The target is a TusA family sulfurtransferase protein from Ignisphaera aggregans. The site is a largely helical surface bordered by a loop and a β-strand, and the binder is an antibody Fv. All structures and binding effects described here come from prediction, not from laboratory measurement.

Target sequence: MPLVLDLTGENVTCVEHPIVKVVKTLNEIQESEVVVIVSKDDIPSVKILEMIAEKMKFRITEVSEDNNVIKAKLVRETSK

Starting antibody: VH: QVQLVQSGAEVKKPGASVKVSCKASGYNSANDLIHWVRQAPGQGLEWMGETLAAPDLETYNEKFKGKATMTRDTSTSTAYMELSSLRSEDTAVYYCTIERAKDNYAEYWGQGTLVTVSS VL: DIVMTQTPLSLSVTPGQPASISCRSSQSLLYLIGRNYFEWYLQKPGQSPKLLIYKASNRFSGVPDRFSGSGSGTGFTLKISRVEAEDVGVYYCFQNFKAKSTFGGGTKLEIK

Computed backbone of the complex, before any changes:
Amino acid sequence: MPLVLDLTGENVTCVEHPIVKVVKTLNEIQESEVVVIVSKDDIPSVKILEMIAEKMKFRITEVSEDNNVIKAKLVRETSK
Amino acid sequence: QVQLVQSGAEVKKPGASVKVSCKASGYNSANDLIHWVRQAPGQGLEWMGETLAAPDLETYNEKFKGKATMTRDTSTSTAYMELSSLRSEDTAVYYCTIERAKDNYAEYWGQGTLVTVSS
Amino acid sequence: DIVMTQTPLSLSVTPGQPASISCRSSQSLLYLIGRNYFEWYLQKPGQSPKLLIYKASNRFSGVPDRFSGSGSGTGFTLKISRVEAEDVGVYYCFQNFKAKSTFGGGTKLEIK
Repeated sequence: MPLVLDLTGENVTCVEHPIVKVVKTLNEIQESEVVVIVSKDDIPSVKILEMIAEKMKFRITEVSEDNNVIKAKLVRETSK
Repeated sequence: QVQLVQSGAEVKKPGASVKVSCKASGYNSANDLIHWVRQAPGQGLEWMGETLAAPDLETYNEKFKGKATMTRDTSTSTAYMELSSLRSEDTAVYYCTIERAKDNYAEYWGQGTLVTVSS
Repeated sequence: DIVMTQTPLSLSVTPGQPASISCRSSQSLLYLIGRNYFEWYLQKPGQSPKLLIYKASNRFSGVPDRFSGSGSGTGFTLKISRVEAEDVGVYYCFQNFKAKSTFGGGTKLEIK
């Protein structure tokens, strides 16, 4: 089962911005894939999530969104 | 009303560097993307790169990696683009523009900064 | 990198007549969520570029309704139903897909 990082609703702490938590998690995990769920109040567009993923050497392979939430599957890029 | 005001025209010699500033007034958001665009005399628009201030991220057009350095100072609502090792072909108008994160398009454009590189 | 190819390179139009400008991308701009990250800009002589159309078909605020955008994936079209003198300038397509962006080569619109 893929790791899920749900940063919506009651899963969010008021101490650390969800963008920071995404970056830290992607930097620390060993797993090759992770599902990220974020509020659009915190990460307002899929494009920003793409920029974060690319920087952390992940690629988005699946994404869905509604008016409030982005859910994305990130897969670690392998070395060429 | 958001306005982007860029630093004034520069005349430089080959081998020098230049730092162009782009100050946003009326609104500032760390989640907004700032793009830099080049237009050489008589030529089309060429995307150079973009920055995001929080988190601090940048993406460059490969053509400008090592040539351009793009930074943000959120405390002054100012973006900077520095060109190093200037050559005559770097003569161009340089634009900054803001893409509002929620909109995903470049709505506000600076007036442009002419950088002239000549002996 | 995604290459954006505009046709024609220039266009000379009698006032009141329609005009059409095409842009093709080397890769689909239809992202996983069904959105086309594609824009049209107009640069009038001596001015900064101005946004006309975003997400392929949405007119930006204040843009006259004689401008319309269409297309999806790799092929996009800007139409002007009745060209006016104020429409003179260079039109650029722009892909804003993922983390890197690209302009097309431009299409110069002139009045006959």

Heavy- and light-chain residues carry the prefixes H: and L: and are numbered sequentially along each chain. Target residues have no prefix. The site comprises the helical stretch V46–K55, the preceding P44 and S45, I19 on another helix, and the strand spanning I60–E65. Each variant is made from, and compared with, the best design so far, called the incumbent.

## Variant 1: H:L33Y

H:L33Y places a tyrosine in CDR-H1, where leucine packs against K47 and M51. The predicted affinity falls. No reliable binding pose emerges, so the new contacts are unknown, but a large, polar-tipped ring may fit poorly in the leucine's space.

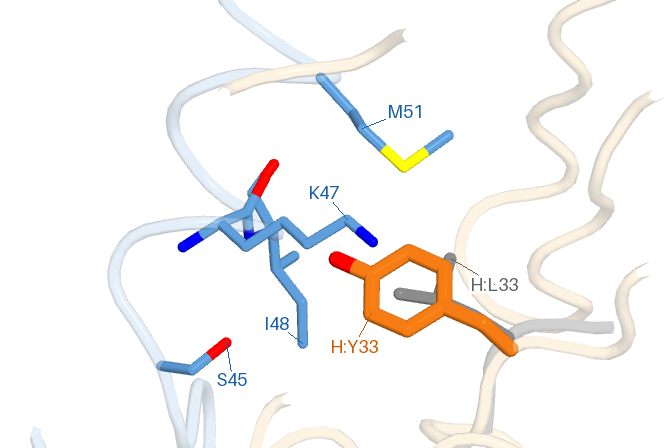
H:L33Y near S45, K47, I48 and M51, with the old side chain in gray, the new one in orange and target residues in blue. Dashes in these pictures mark polar contacts in a single prediction; the description keeps to bonds found in a majority of the models.

## Variant 2: H:L33A

H:L33A shortens the same leucine to a methyl group. The change appears highly detrimental to predicted binding, and the pose is again uncertain. Alanine probably cannot reach K47 and M51. With both a larger and a smaller residue faring worse, the position seems to need a medium-sized hydrophobic side chain.

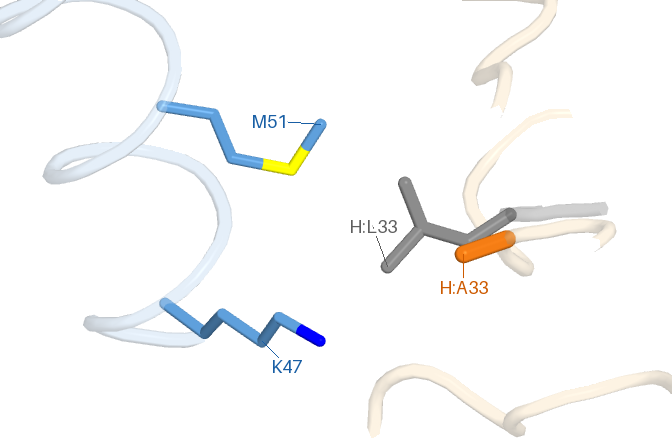
H:L33A with target residues K47 and M51.

## Variant 3: H:N31S

H:N31S replaces a CDR-H1 asparagine that only grazes I19, D42, P44 and I48. With this change, binding is predicted to strengthen, and the variant becomes the incumbent. Serine merely brushes P44 and I48, but elsewhere the L:K98 backbone gains a hydrogen bond to K47 and L:A99 packs against E54. Removing an amide from mostly nonpolar surroundings may let the antibody settle better.

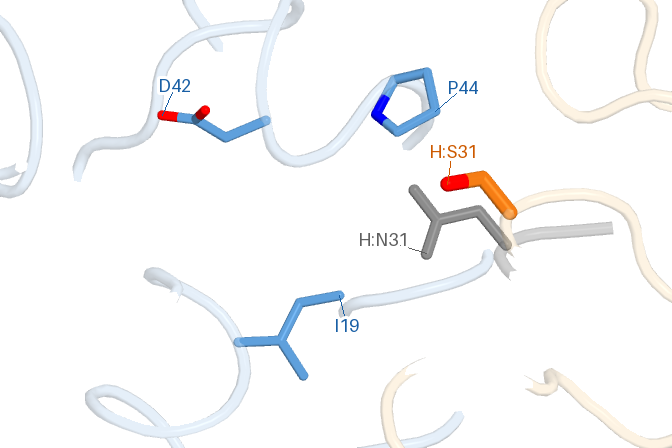
H:N31S with target residues I19, D42 and P44.

## Variant 4: L:N96S

L:N96S shortens a CDR-L3 asparagine that hydrogen-bonds to K47. Its predicted affinity comes out behind the incumbent's. Serine hardly reaches the lysine, and the L:K98 and L:A99 contacts just gained disappear. The asparagine's bond may help hold this loop against the helix.

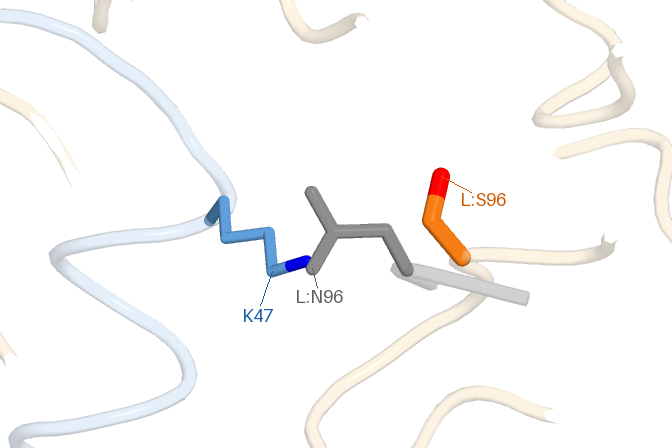
L:N96S with target residue K47.

## Variant 5: L:K100P

L:K100P puts proline in place of a CDR-L3 lysine that forms a salt bridge with E54. Predicted affinity is severely compromised, and the complex cannot be modelled with confidence. Proline removes the charge, but it also lacks a backbone NH and restricts the loop's shape, and either effect could contribute.

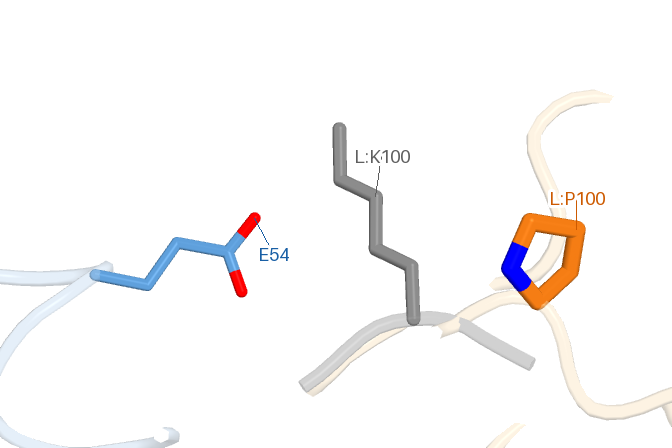
L:K100P with target residue E54.

## Variant 6: L:S101Y

L:S101Y enlarges a CDR-L3 serine that makes only glancing contact with K47. In the model, the change appears very harmful to binding. There is no dependable pose to inspect, though a bulky ring could crowd the residues gathered around K47.

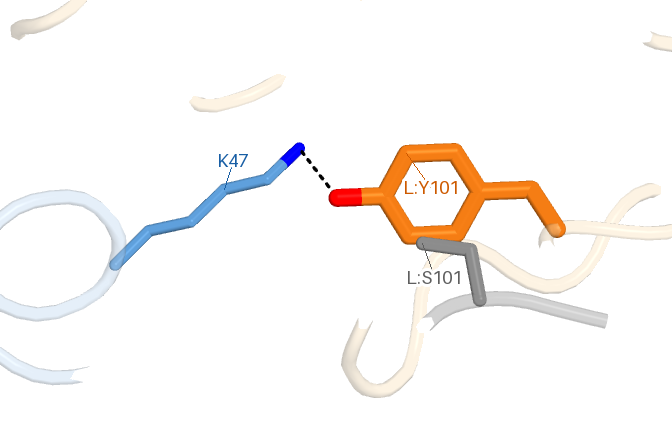
L:S101Y with target residue K47.

## Variant 7: H:T59F

H:T59F alters a CDR-H2 threonine lying just within reach of M51 and E54. When it is applied, the predicted hold on the target tightens, and the change is carried forward. Phenylalanine packs against M51, E54 and K55, while the H:E58 backbone gains a hydrogen bond to K55 and H:S31 settles against P44. The ring likely covers the methionine and the nonpolar stems of its charged neighbors, a surface that threonine is too short to exploit.

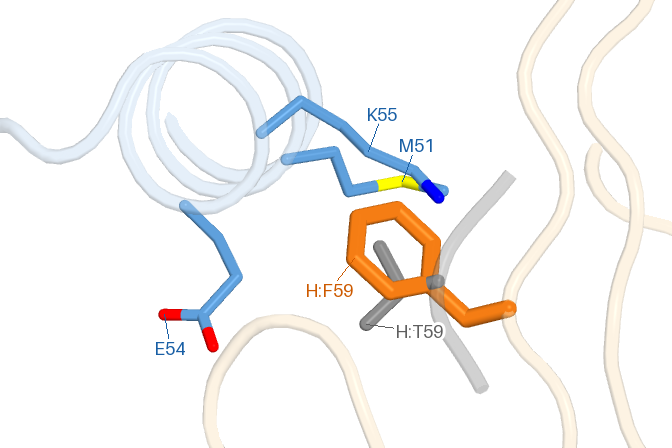
H:T59F with target residues M51, E54 and K55.

## Variant 8: H:L57G

H:L57G removes a CDR-H2 side chain that rests on M51, I52 and K55. The variant's computed affinity falls far behind the incumbent's. Glycine retains only a faint contact with K55. The likely cost is lost hydrophobic packing on the helix, perhaps compounded by a more flexible loop.

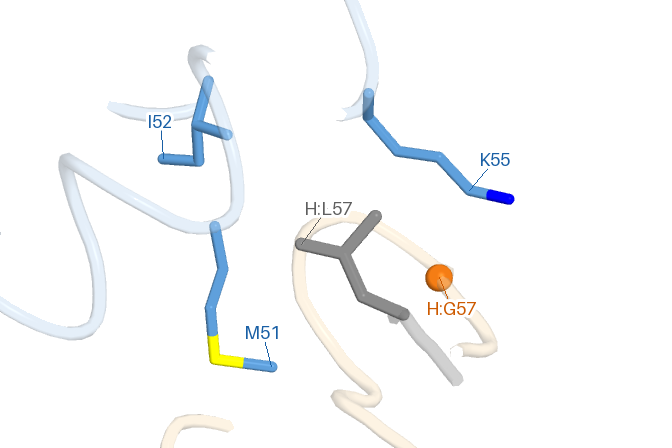
H:L57G with target residues M51, I52 and K55.

## Variant 9: H:A30P and L:A99T

H:A30P changes a CDR-H1 alanine with no persistent target contact, and L:A99T changes a CDR-L3 alanine that now packs against M51. Predicted affinity for the pair is improved, and both enter the incumbent. The proline stays off the target, whereas the threonine packs against E50, M51 and E54 and hydrogen-bonds to E54. Threonine's methyl and hydroxyl plausibly suit this mixed surface, and proline may stiffen its loop, but neither can be credited alone.

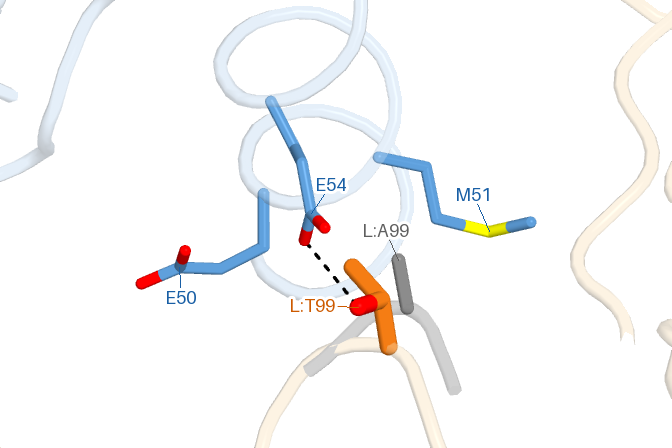
L:A99T with target residues E50, M51 and E54.

## Variant 10: L:F97R

L:F97R substitutes arginine for a CDR-L3 phenylalanine that does not steadily touch the target. The change appears detrimental to modelled binding. Arginine makes no lasting contact either, yet L:Y31 loses its packing on V46, and L:L32 its packing on T61 and E62. The phenylalanine may therefore support CDR-L1 from within the antibody.

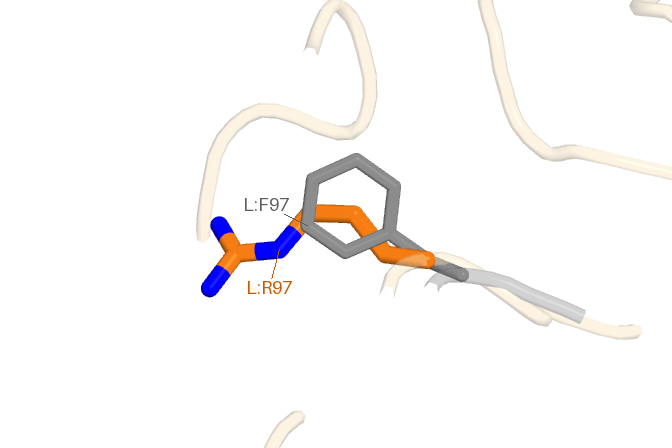
L:F97R, with no target residue close enough to be drawn.

## Variant 11: L:N96Y

L:N96Y exchanges the asparagine hydrogen-bonded to K47 for tyrosine. With this change, the model expects binding to weaken. The residue bonds to K47 through its backbone, while L:T99 loses its packing on E50 and its hydrogen bond to E54. As with serine, neighboring contacts suffer, suggesting that asparagine's size and amide group help seat CDR-L3.

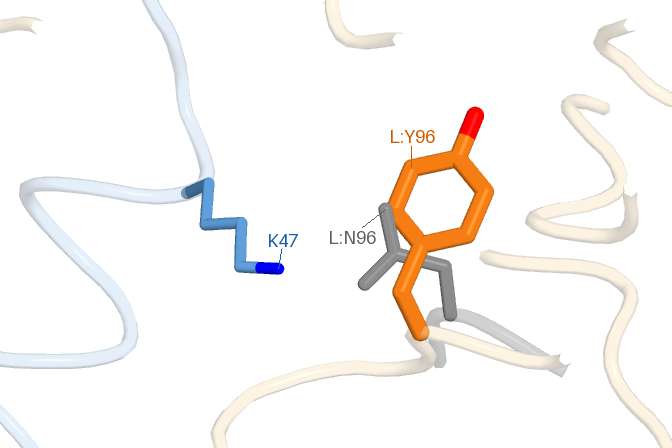
L:N96Y with target residue K47.

## Variant 12: H:F59T

H:F59T restores threonine where phenylalanine packs against M51, E54 and K55. Set against the incumbent, the variant comes out behind in predicted affinity. Threonine again only skims M51 and E54, and the H:E58 backbone bond to K55 is lost. This mirrors variant 7 and supports the idea that the ring both covers the helix and positions the adjacent backbone.

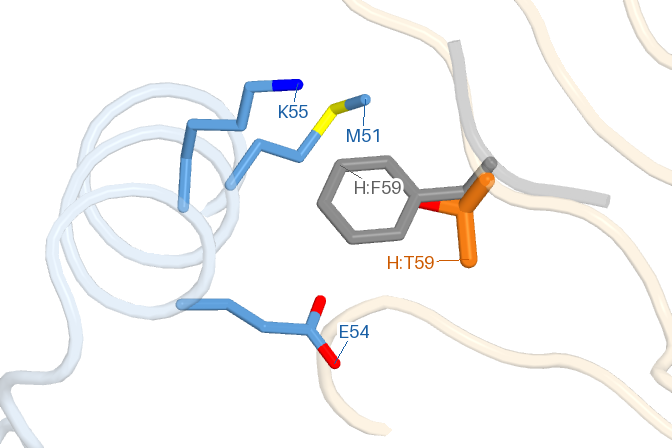
H:F59T with target residues M51, E54 and K55.

## Variant 13: H:S31F

H:S31F introduces phenylalanine where serine sits against P44. Predicted affinity is essentially unaltered, and the incumbent stands. The ring packs against I19, P44 and I48, so the nonpolar patch evidently has room for it. The contacts do not explain why this extra packing brings no gain.

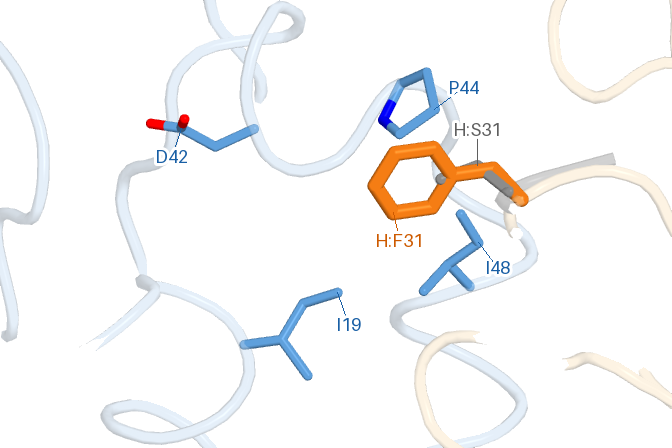
H:S31F with target residues I19, D42, P44 and I48.

## Variant 14: H:P55V and L:Y31N

H:P55V replaces a CDR-H2 proline that packs against I19 and I52. L:Y31N replaces a CDR-L1 tyrosine that packs against V46 and E50 and hydrogen-bonds to E50. Together they appear unfavorable for predicted binding.

Valine lies against I19, V20 and V23, while asparagine scarcely reaches V46 and E50. New packing joins H:A54 to I19, H:A101 to I48 and H:N104 to K47. However, H:S31 loses its packing on P44, and K47 loses both its packing with H:L33 and its salt bridge with H:E50. The antibody seems to shift at the expense of more valuable contacts, though the two changes cannot be separated.

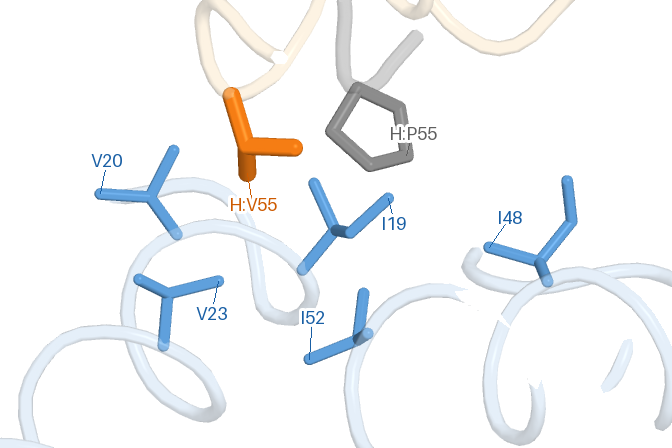
H:P55V with target residues I19, V20, V23, I48 and I52.

## Variant 15: L:K100P

L:K100P is applied to the current incumbent, in which the lysine no longer has a stable target contact. Binding is predicted to weaken sharply. Proline makes no steady contact, L:K98 and L:T99 lose their packing on E50, and H:F59 loses its packing on E54. Because the penalty recurs without a salt bridge to lose, distortion of CDR-L3 is the likelier explanation for both results.

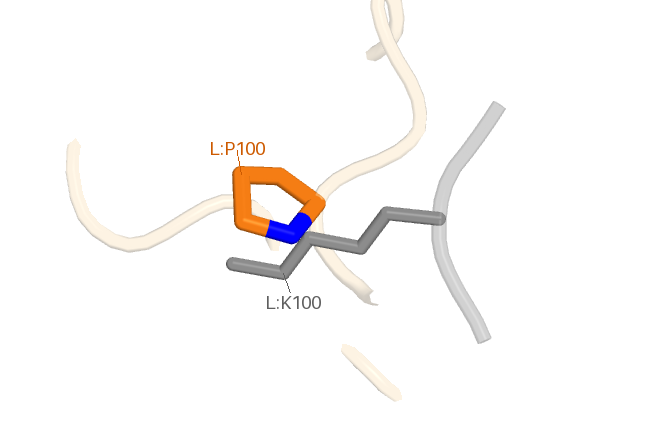
L:K100P, with no target residue near enough to be drawn.

## Variant 16: H:A54I and H:E58T

In CDR-H2, H:A54I enlarges an alanine that grazes I19, and H:E58T replaces the glutamate whose backbone hydrogen-bonds to K55. The variant's predicted affinity comes out about even with the incumbent's, and neither change is kept. Isoleucine still only grazes I19, and threonine lightly touches K55 without the bond. That bond may matter little, or the two changes may offset each other.

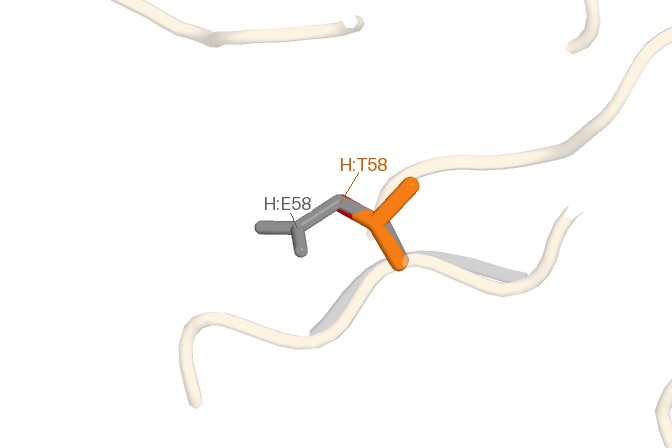
H:E58T, with no target residue close enough to be drawn.

## Variant 17: L:T99N

L:T99N replaces the threonine that packs against E50, M51 and E54 and hydrogen-bonds to E54. Predicted affinity drops steeply. Asparagine keeps the hydrogen bond but loses the packing. A polar group alone thus seems insufficient, and threonine's compact, partly nonpolar shape probably matters.

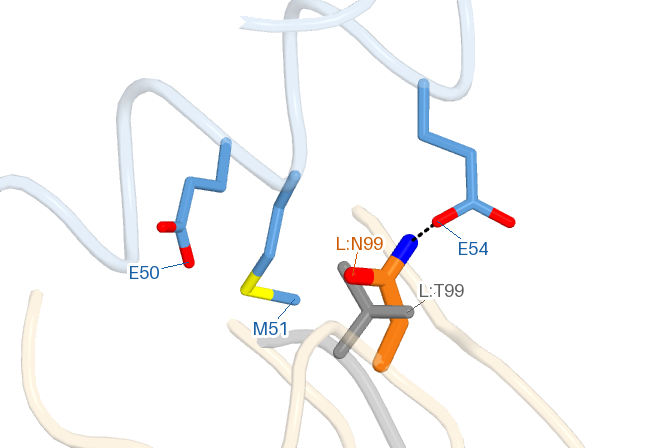
L:T99N with target residues E50, M51 and E54.

## Final design and site preferences

The best design overall is variant 9, which carries H:A30P, H:N31S, H:T59F and L:A99T. Its interface is modelled with confidence, and its predicted binding is far better than that of the starting antibody.

Final antibody: VH: QVQLVQSGAEVKKPGASVKVSCKASGYNSPSDLIHWVRQAPGQGLEWMGETLAAPDLEFYNEKFKGKATMTRDTSTSTAYMELSSLRSEDTAVYYCTIERAKDNYAEYWGQGTLVTVSS VL: DIVMTQTPLSLSVTPGQPASISCRSSQSLLYLIGRNYFEWYLQKPGQSPKLLIYKASNRFSGVPDRFSGSGSGTGFTLKISRVEAEDVGVYYCFQNFKTKSTFGGGTKLEIK

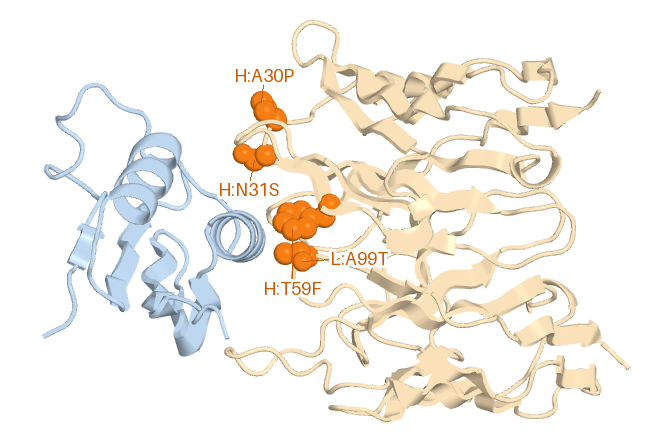
The whole final complex, with the target in pale blue, the antibody in pale orange and side chains that differ from the start as orange spheres.

The predictions favor nonpolar cover around M51 and polar partners for K47. On the heavy chain, this means leucines at H:33 and H:57 and an aromatic ring at H:59 spanning M51, E54 and K55. K47 is met by salt bridges from H:E50 and H:E99 and a hydrogen bond from L:N96, which does better than serine or tyrosine. At L:99, threonine supplies both packing and a hydrogen bond to E54.

Toward the edges, the favored design keeps H:P55 on I19 and I52, L:Y31 on V46 and E50, and CDR-L1 along the strand, where L:R35 pairs with E65. None of these is tested alone. H:31 accepts serine or phenylalanine about equally.

The predictions argue against stripping side chains from H:33 or H:57, placing tyrosine at H:33 or L:101, and trading the packing at L:99 for a purely polar contact. They also disfavor proline at L:100 and arginine at L:97, positions that appear to shape the binding loops even when they do not touch the target.